# Designing a nanobody against a Shinella response regulator

How can a binder grip a surface where charged side chains lie among oily ones? Covering hydrophobic groups is generally favorable, but burying a charge without a partner is costly. This site on a Shinella response regulator poses that problem, mixing acids and bases with leucines, isoleucines and prolines across helices and loops.

The target, possibly one domain of the protein: MRKVLVVEDEVLIRLTLVDALHEAGFDVLDTGSAEHAIEIINAQTIHLLFTDIQLPGKLTGLDLAHRVFERFPDAGIIVASGRIQPMSTDLPPAAKFFSKPFGFDEIIACFKGMNRP

The starting nanobody: QVQLVESGGGSVQPGESLRLSCQASGRISSLITMAWYRQAPGKQRELVARISWGGAAKYGDSAWGRFTISRDNTRNTVYLQMTSLNVEDTAVYYCNGAAYTSGENPERVEYWGRGTQVTVSS

Predicted structure:
Amino acid sequence: MRKVLVVEDEVLIRLTLVDALHEAGFDVLDTGSAEHAIEIINAQTIHLLFTDIQLPGKLTGLDLAHRVFERFPDAGIIVASGRIQPMSTDLPPAAKFFSKPFGFDEIIACFKGMNRP
Amino acid sequence: QVQLVESGGGSVQPGESLRLSCQASGRISSLITMAWYRQAPGKQRELVARISWGGAAKYGDSAWGRFTISRDNTRNTVYLQMTSLNVEDTAVYYCNGAAYTSGENPERVEYWGRGTQVTVSS
């Protein structure tokens, strides 16, 4: 069972996405900040990341995405934002970008397609 | 702000090697991308190599196979190992870093060093 880390500071979006991913058969961890997410990835393995770019604190979701890639090069990564579209060269390799608003089914389908033999 | 300081430039003969270093200092603790560019006399500035925080590297056409970019995130430093240098590699080499600002409206910000001269001559 693949473990997804969901990083989103808007609680309704975060919990709704967590519920949808659980129902799709993923094991899910969640947090509202990049700094807490870094503590999580230092303590355990994750296979998939969803992160919003806009997060509270000093680090963005892009900073987090690169830290996840550094630690878990095979992890699937989705980066989302309603404020900015990053340059594609600023994303980790093979990461996907979704502009808000997005469908939760789109996120689930994207994750199901990642890291398949 | 962020300062980028290059070092390691100099004069060498064709076929020799040089290692360039660039150290970032200041408030930006996380440069998601660092890169080397170069500008030869009379030419436009061109990408030599780029490296992400996590170590994913990409090379410009002129550097492929001869140059290696690497970074040390604990020191906020990027390196360019240049081998098999030839006269066409003579240029000022510039360090570049990119970050996105935190907060409500993230923006992409780039930082540039002042450059270090590399001269290849017989």
């Amino acid at each position: 069972m693949r473990k997804v880390l969901v990083v989103e500071d808007e609680v309704l979006i975060r919990l709704t996405l967590v519920d949808a991913l659980h129902e799709a058969g993923f094991d899910v961890l969640d947090t509202g900040s990049a700094e807490h997410a870094i503590e999580i990835i230092n303590a355990q393995t994750i296979h998939l990341l969803f992160t919003d770019i806009q997060l509270p604190g000093k680090l963005t979701g892009l900073d987090l995405a690169h830290r996840v890639f550094e630690r878990f090069p095979d992890a699937g990564i989705i980066v989302a934002s309603g404020r900015i579209q990053p340059m594609s060269t600023d994303l980790p390799p093979a990461a996907k970008f979704f502009s808000k608003p997005f469908g939760f089914d789109e996120i689930i389908a994207c994750f199901k397609g990642m890291n398949r033999p | 702000q962020v300062q980028l300081v290059e070092s390691g430039g100099g004069s060498v003969q064709p076929g020799e090697s040089l290692r360039l270093s660039c150290q970032a200092s200041g408030r930006i603790s996380s440069l998601i991308t660092m890169a080397w560019y170069r500008q030869a006399p009379g030419k436009q500035r061109e990408l030599v190599a780029r490296i992400s925080w996590g170590g994913a590297a990409k090379y410009g056409d002129s550097a492929w196979g001869r140059f290696t970019i690497s970074r040390d995130n604990t020191r906020n430093t990027v390196y360019l190992q240049m081998t098999s240098l030839n006269v066409e590699d003579t240029a000022v080499y510039y360090c570049n870093g990119a970050a996105y600002t935190s907060g409500e409206n993230p923006e992409r910000v780039e930082y540039w060093g002042r450059g270090t001269q590399v001269t290849v001559s017989s």

All structures and binding outcomes here are computed, and none has been tested experimentally. Numbering is sequential along each chain and follows no antibody scheme. Every change is made in the binder, and each trial is compared with the parent sequence, the best design so far.

## Trial 1: isoleucine 32 to arginine, serine 52 to lysine, glycine 54 to tryptophan

Q: Do these changes compromise recognition of the target?

A: Yes, predicted recognition is severely compromised, and no reliable pose emerges. In the parent, Ile32 of CDR1 rests against target Asp63, His66 and Asp90, while Ser52 and Gly54 of CDR2 graze target His66. Three larger side chains may crowd this area.

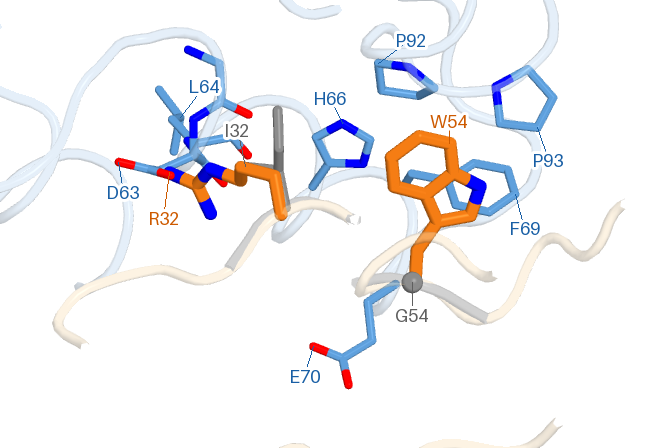
Isoleucine 32 to arginine and glycine 54 to tryptophan, overlaid on the parent pose near target Asp63, His66 and Phe69, with old side chains gray, new ones orange and target residues blue. These views use one predicted model apiece and draw its polar contacts as dashes; a bond that most other predictions lack is treated as absent in the text.

## Trial 2: isoleucine 32 to phenylalanine, asparagine 105 to arginine

Q: Does this pair improve binding, or is it a liability?

A: It is a major predicted liability, leaving the pose uncertain. A rigid ring may not fit where Ile32 sits. Asn105 of CDR3 brushes target Arg83, which could repel another arginine.

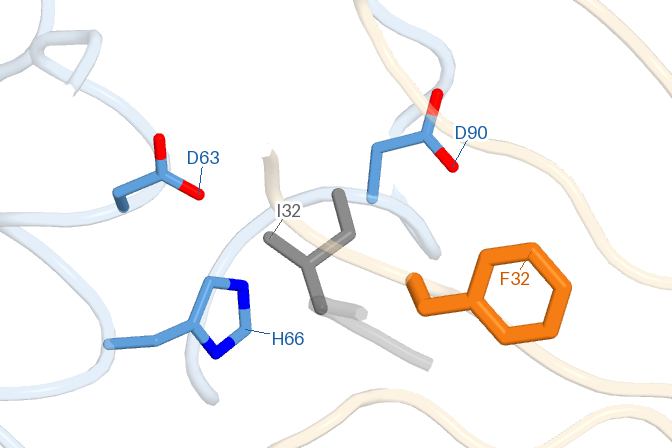
Isoleucine 32 to phenylalanine, with target Asp63, His66 and Asp90.

## Trial 3: isoleucine 32 to arginine, tyrosine 100 to serine

Q: What is the binding consequence?

A: Predicted binding is greatly reduced, with no dependable pose. Tyr100 of CDR3 lies against target Leu62, Ile84 and Pro86 and hydrogen-bonds to Asp90 and the Met87 backbone. Serine keeps a hydroxyl but lacks the ring's reach, though Arg32 could also be responsible.

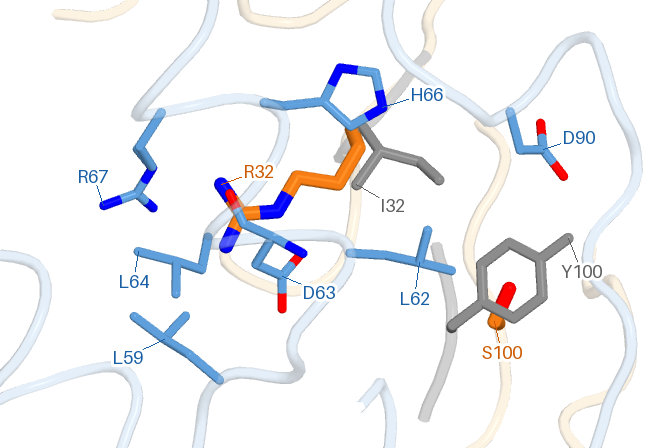
Tyrosine 100 to serine and isoleucine 32 to arginine, overlaid on the parent pose near target Leu62, His66 and Asp90.

## Trial 4: arginine 50 to methionine, tryptophan 53 to tyrosine, arginine 108 to leucine

Q: How do these changes affect recognition?

A: Predicted recognition suffers badly, and the binder cannot be placed reliably. In CDR2, Arg50 grazes target Thr89, and Trp53 covers target His66, Arg67 and Glu70, hydrogen-bonding to the last. Arg108 of CDR3 forms a salt bridge with target Asp90, which leucine cannot replace.

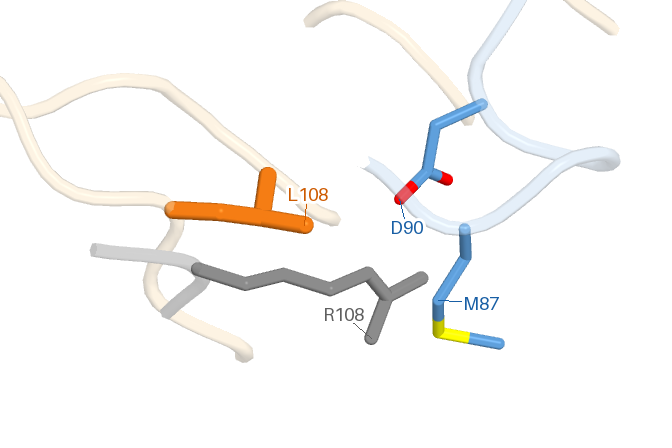
Arginine 108 to leucine, overlaid on the parent pose beside target Met87 and Asp90.

## Trial 5: asparagine 105 to lysine

Q: How does this variant compare with the parent sequence in affinity?

A: Its predicted affinity matches closely. Asn105 only brushes target Arg83, and lysine makes no lasting contact, so little seems to be at stake. The parent stays.

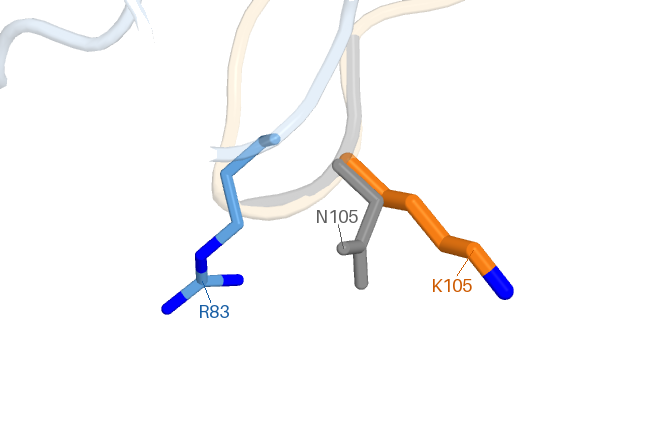
Asparagine 105 to lysine, with target Arg83.

## Trial 6: serine 30 to asparagine, tyrosine 100 to isoleucine, glutamate 104 to histidine

Q: Does this variant represent an improvement in binding?

A: No, it is a large predicted regression without a credible pose. Ser30 of CDR1 hydrogen-bonds to target Asp63, and Glu104 of CDR3 pairs with target Arg83. Histidine lacks glutamate's negative charge, and isoleucine lacks tyrosine's hydroxyl, so several losses may combine.

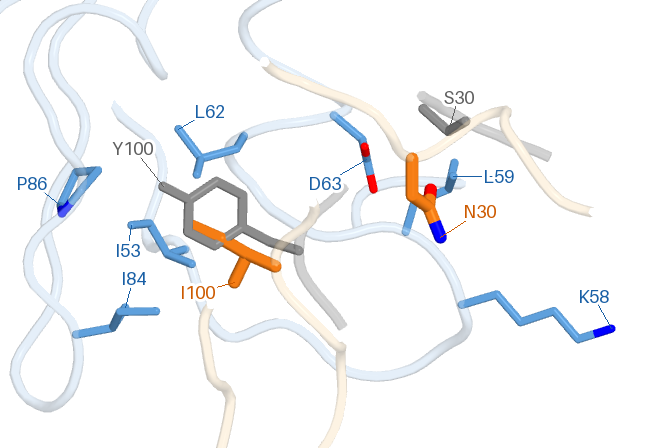
Tyrosine 100 to isoleucine and serine 30 to asparagine, with target Leu62, Asp63, Ile84 and Pro86.

## Trial 7: serine 30 to threonine

Q: Does this change compromise recognition?

A: No, predicted recognition improves, and Thr30 is carried forward. The hydrogen bond to target Asp63 gives way to light touches on Lys58, Leu59 and Asp63. Threonine adds a methyl group, but these contacts do not explain the gain.

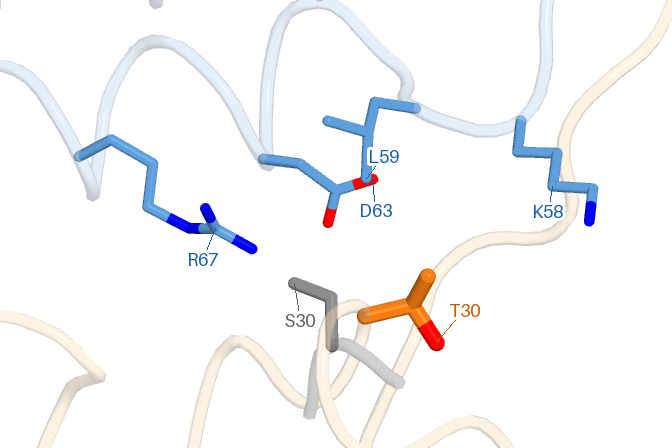
Serine 30 to threonine, with target Lys58, Leu59, Asp63 and Arg67.

## Trial 8: alanine 56 to tryptophan

Q: Does this change improve binding, or is it a liability?

A: It is a serious predicted liability, and no trustworthy pose remains. Ala56 of CDR2 nestles against target Phe69 and Pro93. Tryptophan suits such hydrophobic neighbors chemically but is probably too large here.

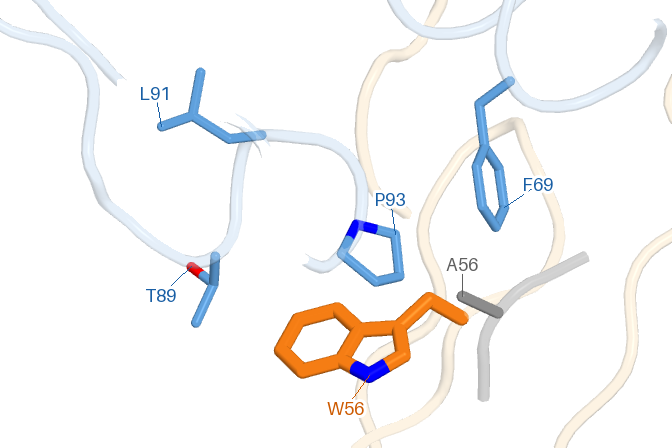
Alanine 56 to tryptophan, with target Phe69 and Pro93.

## Trial 9: glycine 103 to tyrosine

Q: What does this change mean for binding?

A: Predicted binding is sharply reduced. Gly103 of CDR3 skims target Gln54, whereas tyrosine lies against Gln54, Leu55 and Pro56. Target Arg67 also switches its hydrogen bond from the binder's Ser29 backbone to Thr30. These contacts leave the decline unexplained, though the loop may need glycine's flexibility.

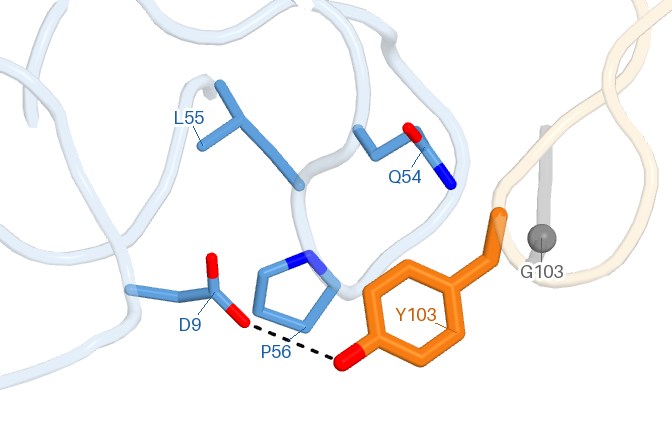
Glycine 103 to tyrosine, with target Gln54, Leu55 and Pro56.

## Trial 10: threonine 33 to asparagine, alanine 98 to isoleucine

Q: What effect does this pair have on recognition?

A: Predicted recognition improves, and both changes join the parent sequence. Thr33 of CDR1 merely brushes target Thr89 and Asp90, while asparagine's amide hydrogen-bonds to the Thr89 backbone and Asp90. Position 98 of CDR3 goes from no steady contact to grazing target Asp90. Binder Ile32 loses target Asp63, and the Ser29 backbone loses its bond to target Arg67. The new bonds may outweigh those losses, but neither change is tested alone.

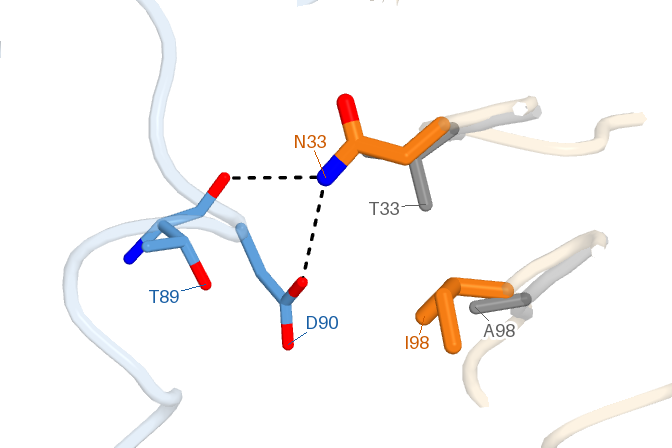
Threonine 33 to asparagine and alanine 98 to isoleucine, with target Thr89 and Asp90.

## Trial 11: isoleucine 98 to tryptophan, tyrosine 100 to histidine

Q: How does this variant's affinity compare with the parent's?

A: It is predicted to fall far short, and the binder shifts to a different pose. Both positions leave target Asp90: Trp98 grazes target His22, while His100 meets target His22, Gly25, Phe26 and Asp27. Added bulk or the shorter ring may spoil the original fit.

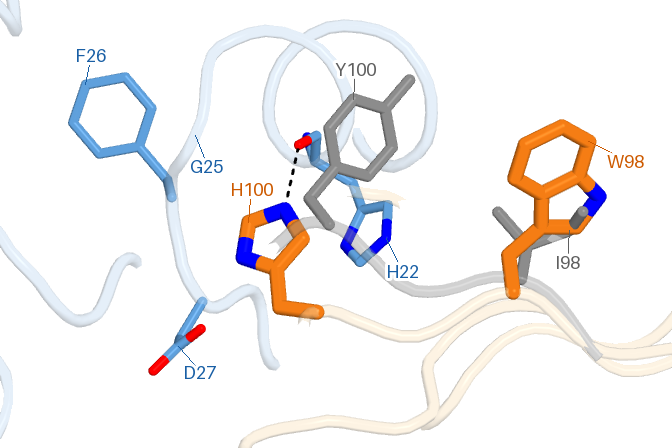
Tyrosine 100 to histidine and isoleucine 98 to tryptophan, with the parent overlaid on the new pose near target His22, Gly25, Phe26 and Asp27.

## Trial 12: serine 29 to lysine, tyrosine 100 to glutamate

Q: Is this variant an improvement in binding?

A: No, it is a steep predicted regression with an unresolved pose. Ser29 of CDR1 has no steady contact to lose. Glutamate would put a negative charge among Tyr100's hydrophobic partners and near target Asp90, which seems the likelier cause.

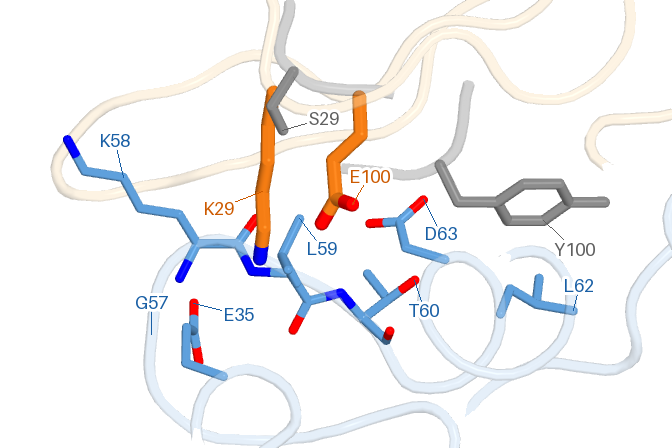
Tyrosine 100 to glutamate and serine 29 to lysine, overlaid on the parent pose near target Lys58, Leu62 and Asp63.

## Trial 13: isoleucine 32 to leucine, arginine 50 to threonine, serine 102 to proline

Q: Do these changes compromise recognition?

A: Yes, predicted recognition is heavily compromised. Leu32 keeps target His66 but trades Asp90 for Leu62 and Asp63. Thr50 loses arginine's contact with target Thr89, and binder Ala56 leaves target Pro93. Pro102 of CDR3 still touches target Lys58, as serine does, but may constrain the loop.

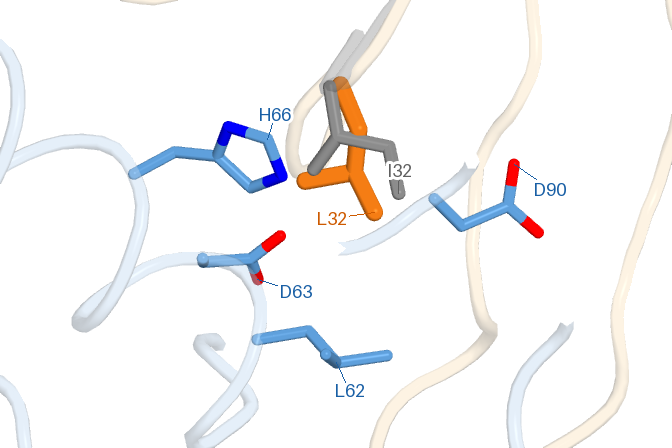
Isoleucine 32 to leucine, with target Leu62, Asp63, His66 and Asp90.

## Trial 14: threonine 30 to proline, asparagine 105 to glutamine, arginine 108 to phenylalanine

Q: Do these changes improve binding, or are they a liability?

A: They are a severe predicted liability and yield no convincing pose. In this parent, Thr30 rests on target Asp63 and Asn105 hydrogen-bonds to target Arg83. Phenylalanine might cover target Met87 as Arg108 does, but cannot form its salt bridge with Asp90.

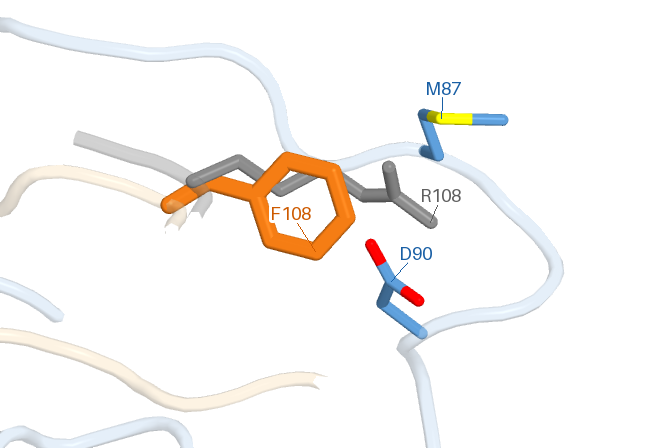
Arginine 108 to phenylalanine, overlaid on the parent pose beside target Met87 and Asp90.

## Trial 15: threonine 30 to lysine

Q: What is the consequence for binding?

A: Predicted binding is reduced. Threonine sits against target Asp63, while lysine only skims Leu59 and Asp63. Despite the opposite charges, no salt bridge appears, suggesting that a compact fit matters more here.

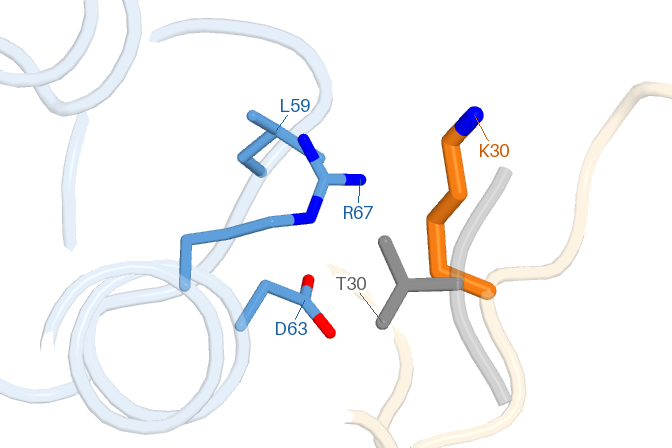
Threonine 30 to lysine, with target Leu59, Asp63 and Arg67.

## Trial 16: isoleucine 32 to leucine, isoleucine 98 to histidine

Q: How does this pair affect recognition?

A: Predicted recognition suffers greatly, and the pose is unreliable. Both isoleucines border target Asp90, and Ile32 also touches target His66. Their branched shape may matter, though the two effects cannot be separated.

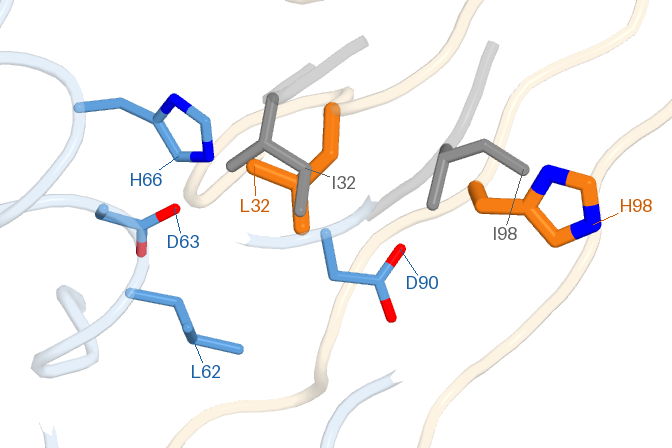
Isoleucine 32 to leucine and isoleucine 98 to histidine, with target Leu62, Asp63, His66 and Asp90.

## Trial 17: serine 52 to glutamine, serine 102 to threonine, proline 106 to valine

Q: How does this variant compare with the parent sequence in affinity?

A: It is predicted to outperform the parent, and all three changes are kept. Where Ser52 grazes target His66, glutamine presses against it and reaches the Thr89 and Leu91 backbones with hydrogen bonds. Thr102 adds target Leu59 to Lys58, and Val106 of CDR3 adds target Gln54 and Ile84 to Ile53. The binder's Gly103 backbone gains a bond to target Gln54, while Ala56 loses target Phe69. Any of the three may contribute.

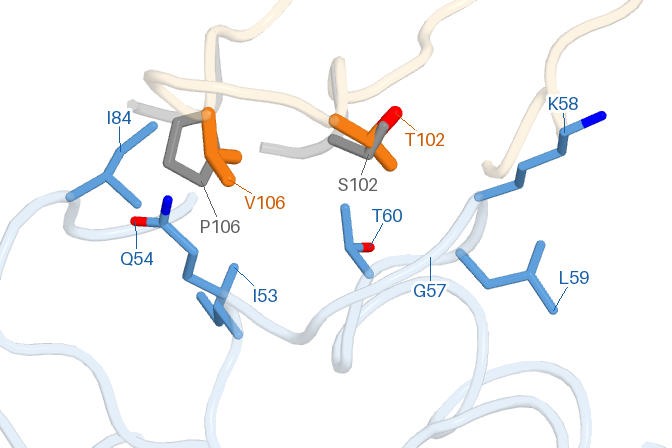
Proline 106 to valine and serine 102 to threonine, with target Ile53, Gln54, Lys58, Leu59 and Ile84.

## The resulting design

The best design comes from trial 17 and carries Thr30, Asn33, Gln52, Ile98, Thr102 and Val106. Its modelled interface is confident, and its predicted binding is far better than the starting nanobody's.

Its sequence: QVQLVESGGGSVQPGESLRLSCQASGRISTLINMAWYRQAPGKQRELVARIQWGGAAKYGDSAWGRFTISRDNTRNTVYLQMTSLNVEDTAVYYCNGIAYTTGENVERVEYWGRGTQVTVSS

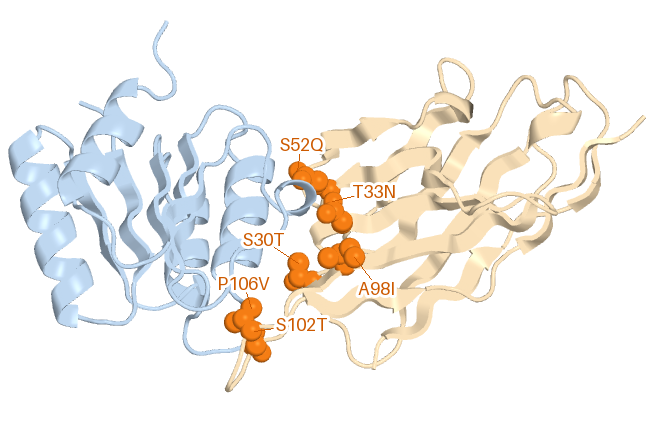
The final complex, with the target pale blue, the binder pale orange and side chains that differ from the start as orange spheres.

## What this target wants from a binder

The predictions favor surrounding target Asp90 with the binder's Tyr100 hydroxyl, Asn33 amide and Arg108 positive charge, while the tyrosine ring covers target Leu62, Ile84 and Pro86. Along the target helix bearing His66 and Glu70, they favor branched Ile32 and aromatic Trp53. Every variant replacing Ile32, Tyr100 or Arg108 fares much worse, although always with other changes present.

Around this core, the predictions favor compact Thr30, Thr102 and Val106 for close packing, and the amide of Gln52 for reaching the target backbone. They disfavor tryptophan at binder position 56, tyrosine at 103 and lysine at 30, each tested alone, so neither added bulk nor an opposite charge is enough without a good fit.